Interviewer: The target is a bacterial protein of the SRPBCC family, and the binder is a minibinder of 70 residues. These are the two sequences.
Target: MPLTLFQGLTSPEQVLSPHRLAREQIVPIPLECVFDFFADAGNLESITPPWLNFRIVTPRPIEMRQGTLIDYVIRWSGIPLRWRTEIREWNPPHKFVDVQLIGPYRLWHHLHEFEECEVGGKPATRMRDVVHYALPATGVSWLAHDLVVRKDLGRIFDFRRDAIDACFGMKGGDANQRIHAQNNA
Starting binder: DDEREAVREKVRMLREAMRSPEAPDEITLFLMLAVADVLAEQMRDLGFPPRETAEFLDEVVGYVRRELAR

The two are predicted to dock like this:
């Protein structure tokens, strides 16, 4: 049975000094196509590392809009963690924000931005992820962040970057071959 | 040396967290185990006596087991 964790804070302003992770990535695909990929909650499984055993448990289909709730379970070092996400903002095709309502963080606020650009004179998309997060306020939180959490999040977003590059770098749209890490055995 | 002393300071910080009067939640106990695992590996890499590393790990695991049993 997955752990039931915090009803978290949902705005970075509610935490004095939240941690911040920021990533930027350019993909050679037009803006609306990229946004549509991320707007389909089912695609999240394909870009999540296999060691997390990520599974959406909200019944499908999931209509993405402001206020949508998505429940999922991950296994972090074998520990099942329940996570409830709210889509706090939904501004297609440029932006959405998801926040943790229930999960392991005291704060999780994830801004997704998408902006039209060009690569080699052809339409492309600049994607930007900004996560503000905080751990539970305990005497161990600094150590846990320094030694464990920051690196684990870095590895998760590195995998996500590589999976997205493989998905959008392939001609003919056969995205299943190289980004389904679950078949790496 | 400086690297070994830095690890000893982090071990001391974890020990202080285990002495806190505030009862830890389950995610905090998981984080303590994850931190202890990383610190034990650093202790081995830096040549700490194996007994010292084992005693540290036993202390953390024992604490977590007691808190989960409440």
């Amino acid at each position: 049975m997955p752990l039931t964790l915090f009803q978290g804070l949902t705005s970075p302003e509610q935490v004095l000094s939240p941690h911040r992770l920021a990533r930027e990535q350019i993909v050679p695909i037009p803006l609306e196509c990229v946004f549509d990929f991320f707007a389909d909650a089912g695609n999240l499984e394909s870009i999540t590392p296999p060691w997390l055993n990520f599974r959406i448990v909200t019944p499908r289909p999931i209509e993405m809009r402001q206020g949508t709730l998505i429940d999922y379970v991950i296994r972090w070092s074998g520990i099942p963690l329940r996570w409830r996400t709210e889509i706090r903002e939904w501004n297609p095709p440029h932006k959405f924000v998801d926040v943790q309502l229930i999960g392991p963080y005291r704060l999780w606020h994830h801004l997704h931005e998408f902006e039209e650009c060009e690569v080699g004179g052809k339409p492309a998309t600049r994607m930007r992820d900004v996560v503000h997060y905080a751990l539970p306020a305990t005497g161990v939180s600094w150590l846990a962040h320094d030694l464990v959490v920051r690196k684990d999040l870095g590895r998760i977003f590195d995998f996500r970057r590589d999976a997205i590059d493989a998905c959008f770098g392939m001609k003919g749209g056969d995205a299943n071959q190289r980004i389904h890490a679950q078949n790496n055995a | 040396d400086d690297e070994r002393e830095a690890v000893r300071e982090k071990v001391r910080m974890l020990r202080e967290a285990m002495r806190s009067p505030e009862a830890p939640d389950e995610i905090t106990l998981f984080l303590m185990l994850a931190v202890a695992d990383v610190l034990a590996e650093q202790m081995r890499d830096l040549g700490f006596p194996p007994r010292e590393t084992a005693e540290f790990l036993d202390e953390v695991v024992g604490y977590v087991r007691r808190e989960l049993a409440r």
Where on the target does the binder sit?

Designer: Mostly along a target helix, from Val140 to Asp152, where greasy residues such as Leu143, Leu147 and Val148 alternate with acidic Asp146 and Asp152. Beside it lie strand residues Trp76 and Ile79 and loops carrying Leu3, Leu5, Pro104 and Pro136. The binder's helix 2 covers most of this surface, and helix 1 adds contacts at one side. Both the structures and the verdicts on binding come from computation; nothing here is measured.

Interviewer: The first step is I27M + V35T, both in the binder's helix 2. What do the old residues touch?

Designer: Ile27 rests against target Pro104, and Val35 against Leu143 and Ala144. The pair outperforms the starting design in silico, so both mutations are carried forward. Met27 now reaches Phe6, Trp76, Pro104 and Pro136, while Thr35 keeps only Leu143. Binder Lys10 also loses its salt bridge with Asp146. The longer Met27 probably helps by covering more greasy surface, but the two mutations aren't separated.

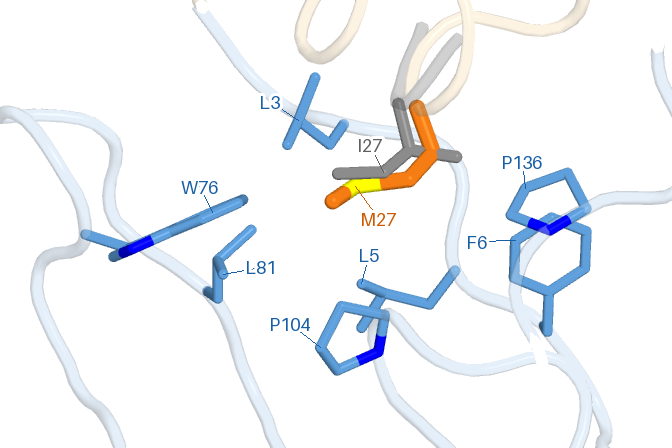
I27M in close-up, with the old side chain in gray, the new one in orange and target residues in blue, including Phe6, Trp76, Pro104 and Pro136. Throughout, dashed lines are the polar contacts of just the one model drawn; only those that persist from model to model count as bonds in the text.

Interviewer: Next, D25F + L68Y. One is in the loop before helix 2, the other in helix 3.

Designer: Asp25 sits against target Phe6, and Leu68 against Met1. This step is predicted to diminish binding by a wide margin, and the running best stays as it is. The model can't place the changed binder reliably, so there are no new contacts to read. Nor can we tell which of the two bulky aromatic residues does the harm.

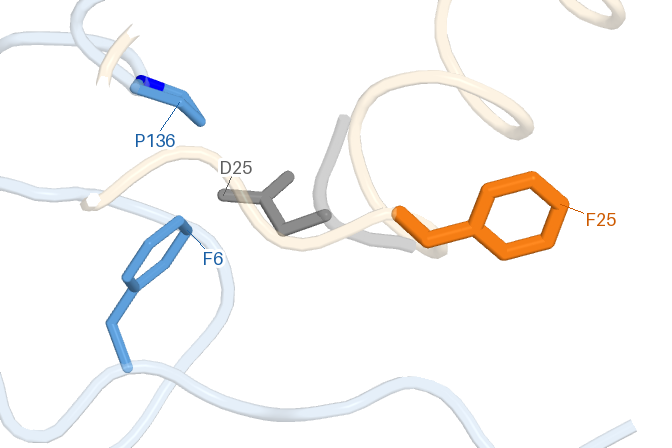
D25F, with the variant laid onto the earlier design's pose, near target Phe6 and Pro136.

Interviewer: Then a triple in helix 2: E26I + M27I + A34R. What is there beforehand?

Designer: Glu26 hydrogen-bonds to target Thr4, through both its backbone and its side chain. Met27 has the four contacts from the first step, and Ala34 lies against Val148. The triple is predicted to boost binding and becomes the running best. Ile26 gives up the hydrogen bonds and meets Leu3. Ile27 touches Leu5, Pro104 and Pro136. Arg34 keeps Val148 and forms a salt bridge with Asp152, though it also comes near the like-charged Arg155. That salt bridge is a plausible source of the gain, but three mutations arrive together.

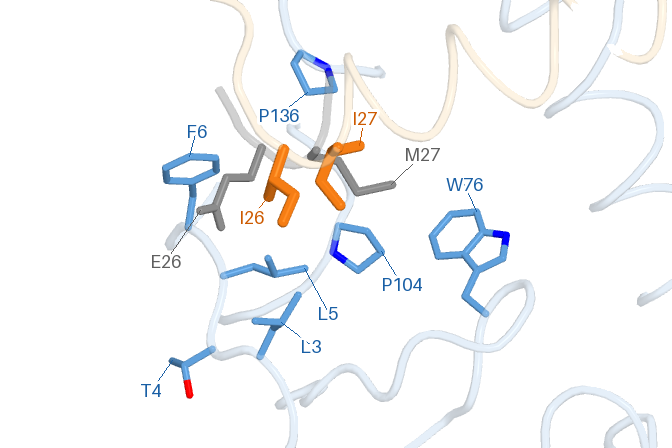
M27I and E26I beside target Leu3, Thr4, Leu5, Trp76, Pro104 and Pro136.

Interviewer: E55D, in helix 3?

Designer: Glu55 has no lasting contact with the target. The predicted binding is essentially unchanged, and the mutation isn't kept. Asp55 doesn't touch the target either, and the acidic charge is the same, which fits a neutral result. The only shift is that Arg34 no longer comes close to Arg155.

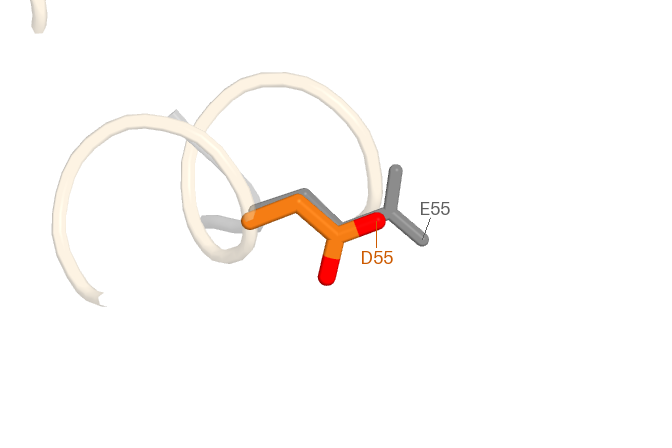
E55D in helix 3, with no target residue close enough to be drawn.

Interviewer: Back to helix 2 with F30N + V38F.

Designer: Phe30 lies against target Ile79, and Val38 against Leu147. Together the mutations underperform the running best in silico, so neither is kept. Asn30 still touches Ile79 and gains hydrogen bonds to Ser77, to both side chain and backbone. Phe38 stays on Leu147. On contacts alone this looks like a fair trade, so they don't explain the loss. One possibility is that a polar side chain is a poor substitute in a mostly greasy area, but V38F could equally be to blame.

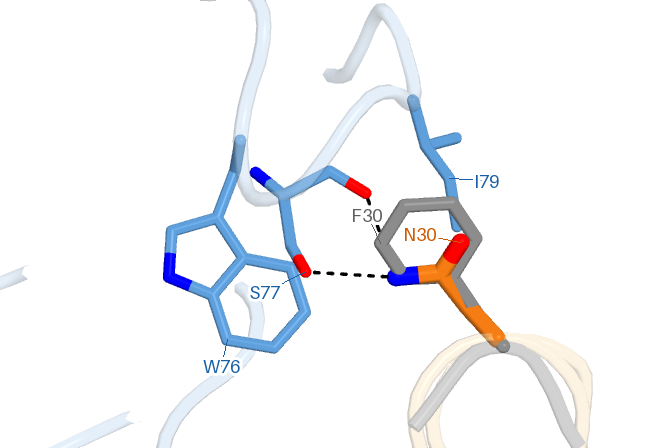
F30N near target Trp76, Ser77 and Ile79.

Interviewer: I27R, on its own?

Designer: Ile27 sits among target Leu5, Pro104 and Pro136. Putting arginine there is predicted to diminish binding, and Ile27 stays. Arg27 reaches Phe6, Trp76, Pro104 and Pro136, so it has no shortage of neighbors. They are all greasy or aromatic, though, and none offers an opposite charge. The likely cost is burying a positive charge with nothing to pair it.

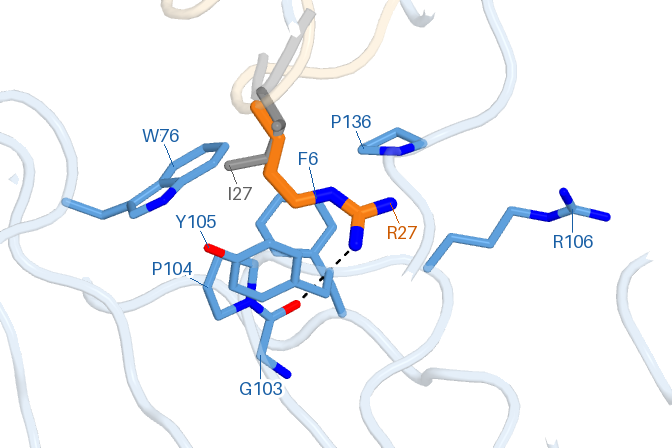
I27R among target Phe6, Trp76, Pro104 and Pro136.

Interviewer: What about D25E + L39Y?

Designer: Asp25 touches target Phe6, and Leu39, further along helix 2, rests against Leu147. The pair falls far below the running best in silico and is dropped. The binder settles in a different pose, where Glu25 lies close to the like-charged Asp152 and Tyr39 has no lasting contact. Losing the greasy contact at Leu147 may contribute, but with the whole pose changed, neither mutation can be singled out.

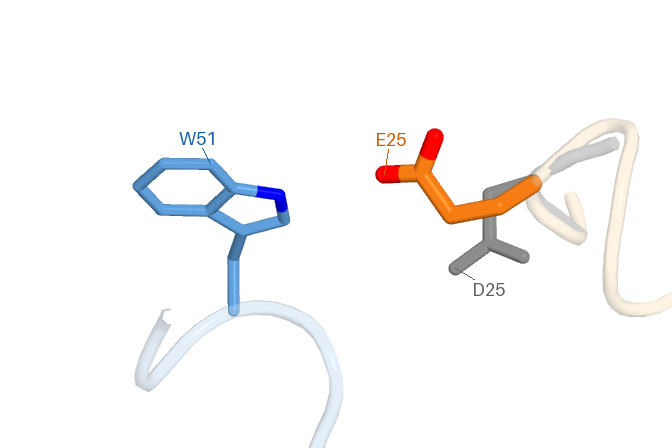
D25E, with the old binder laid onto the new pose and target Trp51 drawn.

Interviewer: The next step is A17I + L39I. Ala17 is in helix 1.

Designer: Ala17 makes only a light contact with target Val140, and Leu39 again meets Leu147. Predicted binding drops sharply, so both positions keep their old residues. Ile17 touches Gly139 and Val140, Ile39 holds on to Leu147, and binder Met13 even picks up Trp142. More contact goes with a much worse result, so the contact list doesn't account for it. Crowding from the larger Ile17 is a reasonable guess, though this pair can't confirm it.

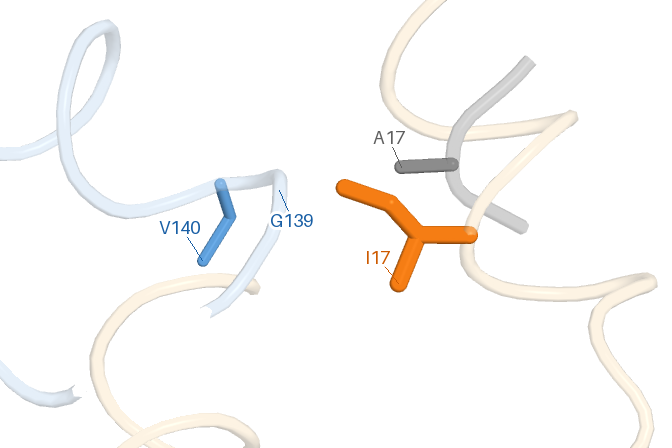
A17I against target Gly139 and Val140.

Interviewer: I27L swaps one greasy residue for another of the same size. Does that matter?

Designer: Ile27 starts from Leu5, Pro104 and Pro136 on the target. Leucine there underperforms in silico, and the running best holds. Leu27 keeps Leu5 and Pro104 and adds Trp76, but loses Pro136. Since size and greasiness are matched, the shape of the side chain probably makes the difference.

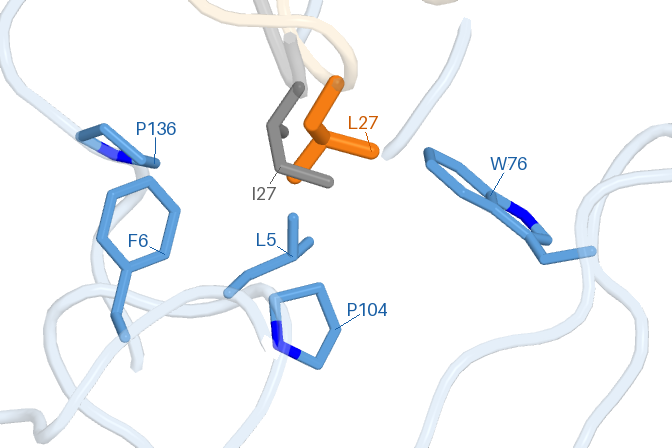
I27L beside target Leu5, Trp76, Pro104 and Pro136.

Interviewer: Now three at once: M13Q + I26V + L31I.

Designer: Met13, in helix 1, just grazes target Leu143. In helix 2, Ile26 meets Leu3, and Leu31 sits against Leu135 and Ala144. The triple is predicted to weaken binding severely, and none of it is carried forward. No dependable placement comes out of the model, so the new contacts are unknown. I26V and L31I are mild changes and M13Q swaps a greasy residue for a polar one, but nothing here shows which matters.

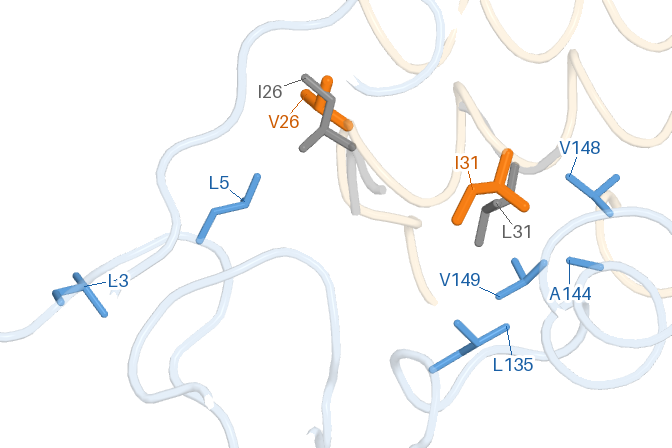
L31I and I26V, with target Leu3, Leu5, Leu135, Ala144, Val148 and Val149.

Interviewer: I26A + T35P, both in helix 2?

Designer: Ile26 lies on target Leu3, and Thr35 on Leu143. The result is again far worse than the running best in silico, and both mutations are rejected. The binder can't be placed with confidence. Proline tends to break helices, and position 35 is within one, so T35P is a likely culprit. Trimming Ile26 to alanine also removes greasy surface, and the step doesn't separate the two.

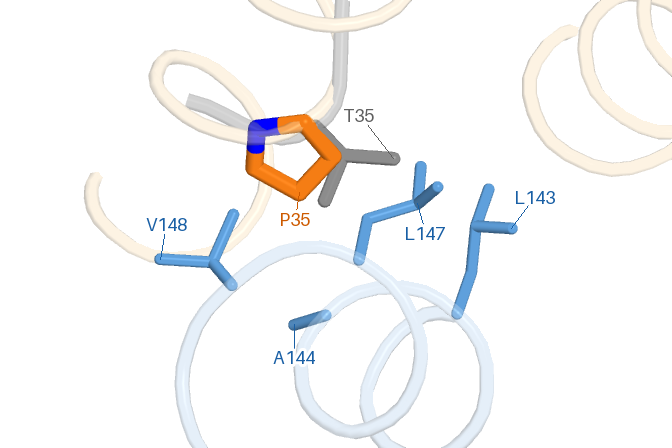
T35P facing target Leu143, Ala144, Leu147 and Val148.

Interviewer: R34M tests the arginine alone. What does it hold at this point?

Designer: Arg34 rests on target Val148 and pairs with Asp152, with Arg155 uncomfortably near. Replacing it with methionine is predicted to diminish binding, so Arg34 stays. Met34 keeps Val148 and gains Trp76, and binder Met13 gains Trp142. Those extra greasy contacts don't make up the difference. The simplest reading is that losing the salt bridge with Asp152 costs more.

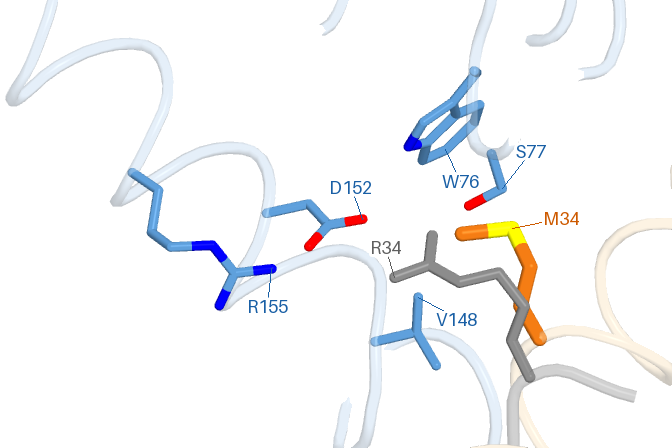
R34M near target Trp76, Val148, Asp152 and Arg155.

Interviewer: F30I revisits position 30, this time with a greasy residue and no partner.

Designer: Phe30 is against target Ile79. This mutation outperforms the running best in silico and takes its place. Ile30 rests on Trp76 instead, and the neighboring Ile26 adds Leu5 to its contacts. A smaller side chain that is still greasy may fit this spot better than the bulky phenylalanine.

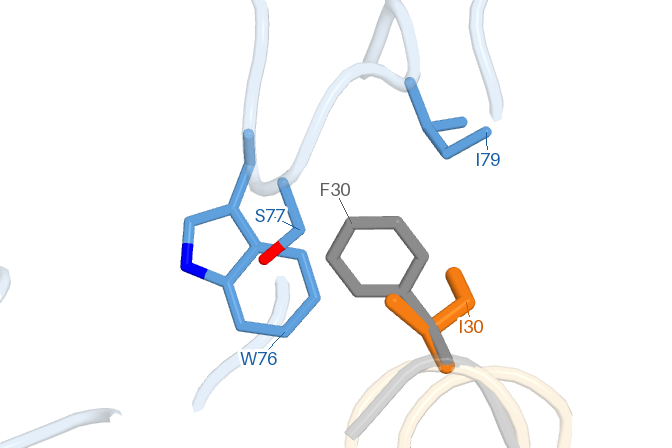
F30I beside target Trp76, Ser77 and Ile79.

Interviewer: K10M, in helix 1?

Designer: Lys10 lies along target Leu143. Methionine underperforms in silico, so the lysine remains. Met10 holds Leu143 and adds Leu147, while Ile26 loses Leu5. The local contacts look no poorer. Perhaps the lysine's positive charge is useful near acidic Asp146, even though the running best shows no salt bridge there; that is a tentative reading.

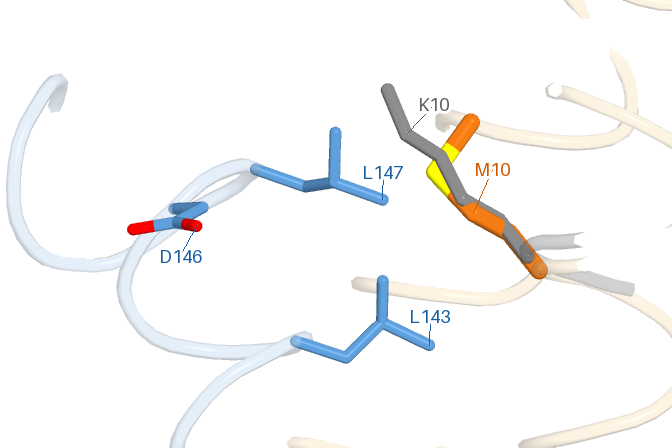
K10M near target Leu143, Asp146 and Leu147.

Interviewer: A17I again, now alone and on the newer background.

Designer: Ala17 touches target Val140. The mutation is predicted to cut binding heavily, and Ala17 is retained. Ile17 again meets both Gly139 and Val140. Elsewhere, Ile30 gains Ile79, but Asp25 loses Pro136 and Leu31 loses Val149. This time A17I acts by itself, which strengthens the crowding idea: the larger side chain may push the binder slightly out of place.

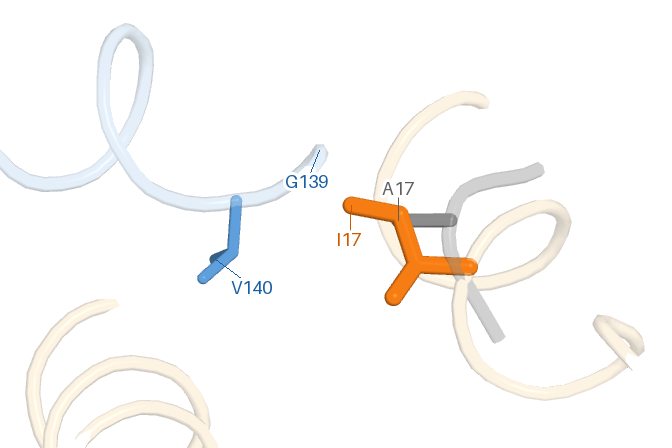
A17I, on the newer background, with target Gly139 and Val140.

Interviewer: I26F + R34Y + Q42I, all in helix 2?

Designer: Ile26 touches target Leu3 and Leu5. Arg34 hydrogen-bonds to Ser77, lies over Ser77 and Val148, and pairs with Asp152. Gln42 has a faint contact with Leu147. The triple performs far worse than the running best in silico, and all three mutations are discarded. With no trustworthy placement, the new contacts can't be read. Tyrosine can't replace arginine's positive charge beside Asp152, which probably hurts, but the other two changes may share the blame.

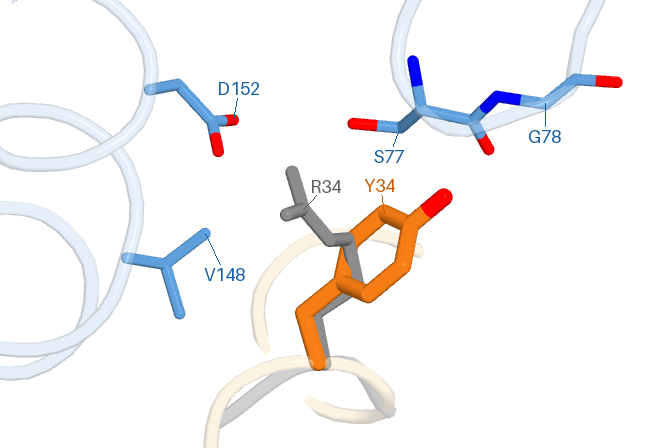
R34Y, with the variant laid onto the earlier design's pose, near target Ser77, Val148 and Asp152.

Interviewer: And I27R once more, on the background with Ile30?

Designer: Here Ile27 touches Leu5, Trp76, Pro104 and Pro136 on the target. Arginine is predicted to diminish binding again, this time by a large margin, and it isn't kept. Arg27 meets Phe6, Trp76, Pro104 and Pro136, and its side chain hydrogen-bonds to the backbone of Pro104. Meanwhile Ile26 trades Leu3 and Leu5 for Phe6, Asp25 trades Pro136 for Phe6, and Ile30 gains Ile79. One hydrogen bond probably doesn't repay the cost of a charge in greasy surroundings.

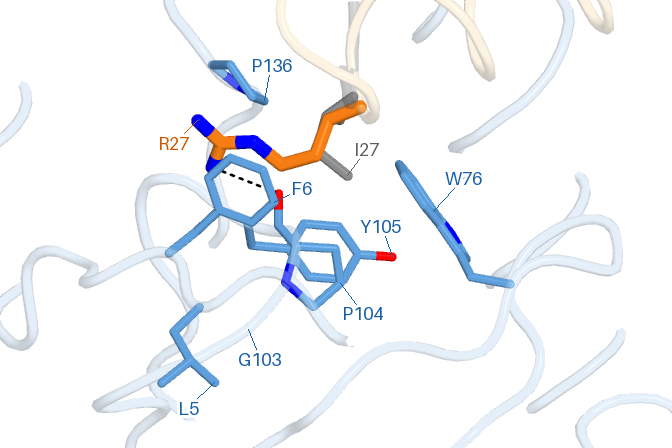
I27R, on the background with Ile30, near target Leu5, Phe6, Trp76, Pro104 and Pro136.

Interviewer: So which design comes out best overall?

Designer: The one set by F30I. It differs from the start by E26I, F30I, A34R and V35T, with position 27 back to isoleucine, and it is predicted to bind far better than the starting design.
Final binder: DDEREAVREKVRMLREAMRSPEAPDIITLILMLRTADVLAEQMRDLGFPPRETAEFLDEVVGYVRRELAR

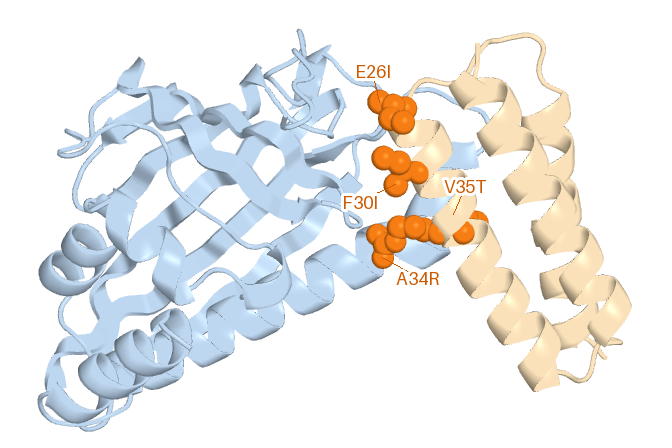
The whole final complex, with the target in pale blue, the binder in pale orange and the side chains that differ from the start as orange spheres.

Interviewer: What does this target want from a binder?

Designer: The predictions favor a greasy helix 2 with one well-placed positive charge. Position 27 is the clearest case: isoleucine suits the pocket of Leu5, Trp76, Pro104 and Pro136, leucine is worse, and arginine fails on two backgrounds. Methionine appears there only within winning combinations, first coming in and then going out, so its own merit is unsettled.

At position 30, isoleucine against Trp76 beats phenylalanine; asparagine loses, but only alongside V38F. Position 34 wants arginine, which can pair with Asp152, and methionine is no match for it.

Interviewer: And the remaining positions?

Designer: In helix 1, keep position 17 small, since isoleucine does badly both with a partner and alone. Lysine is preferred over methionine at position 10.

Other lessons are softer. Isoleucine at 26, near Leu3 and Leu5, and threonine at 35, on Leu143, both arrive in winning groups, so their separate value is unproven. Leu31, Val38 and Leu39 supply greasy contacts along the target helix, and the changes tried there all lose, but always in company. The same goes for Asp25.

What to avoid, then, is a charge at 27, bulk at 17 and the loss of the positive charge at 34. Proline within helix 2 is also a poor bet, on general grounds as much as on the one combination that includes it. And a longer contact list isn't a reliable guide: several mutations here gain contacts and are still predicted to bind less well.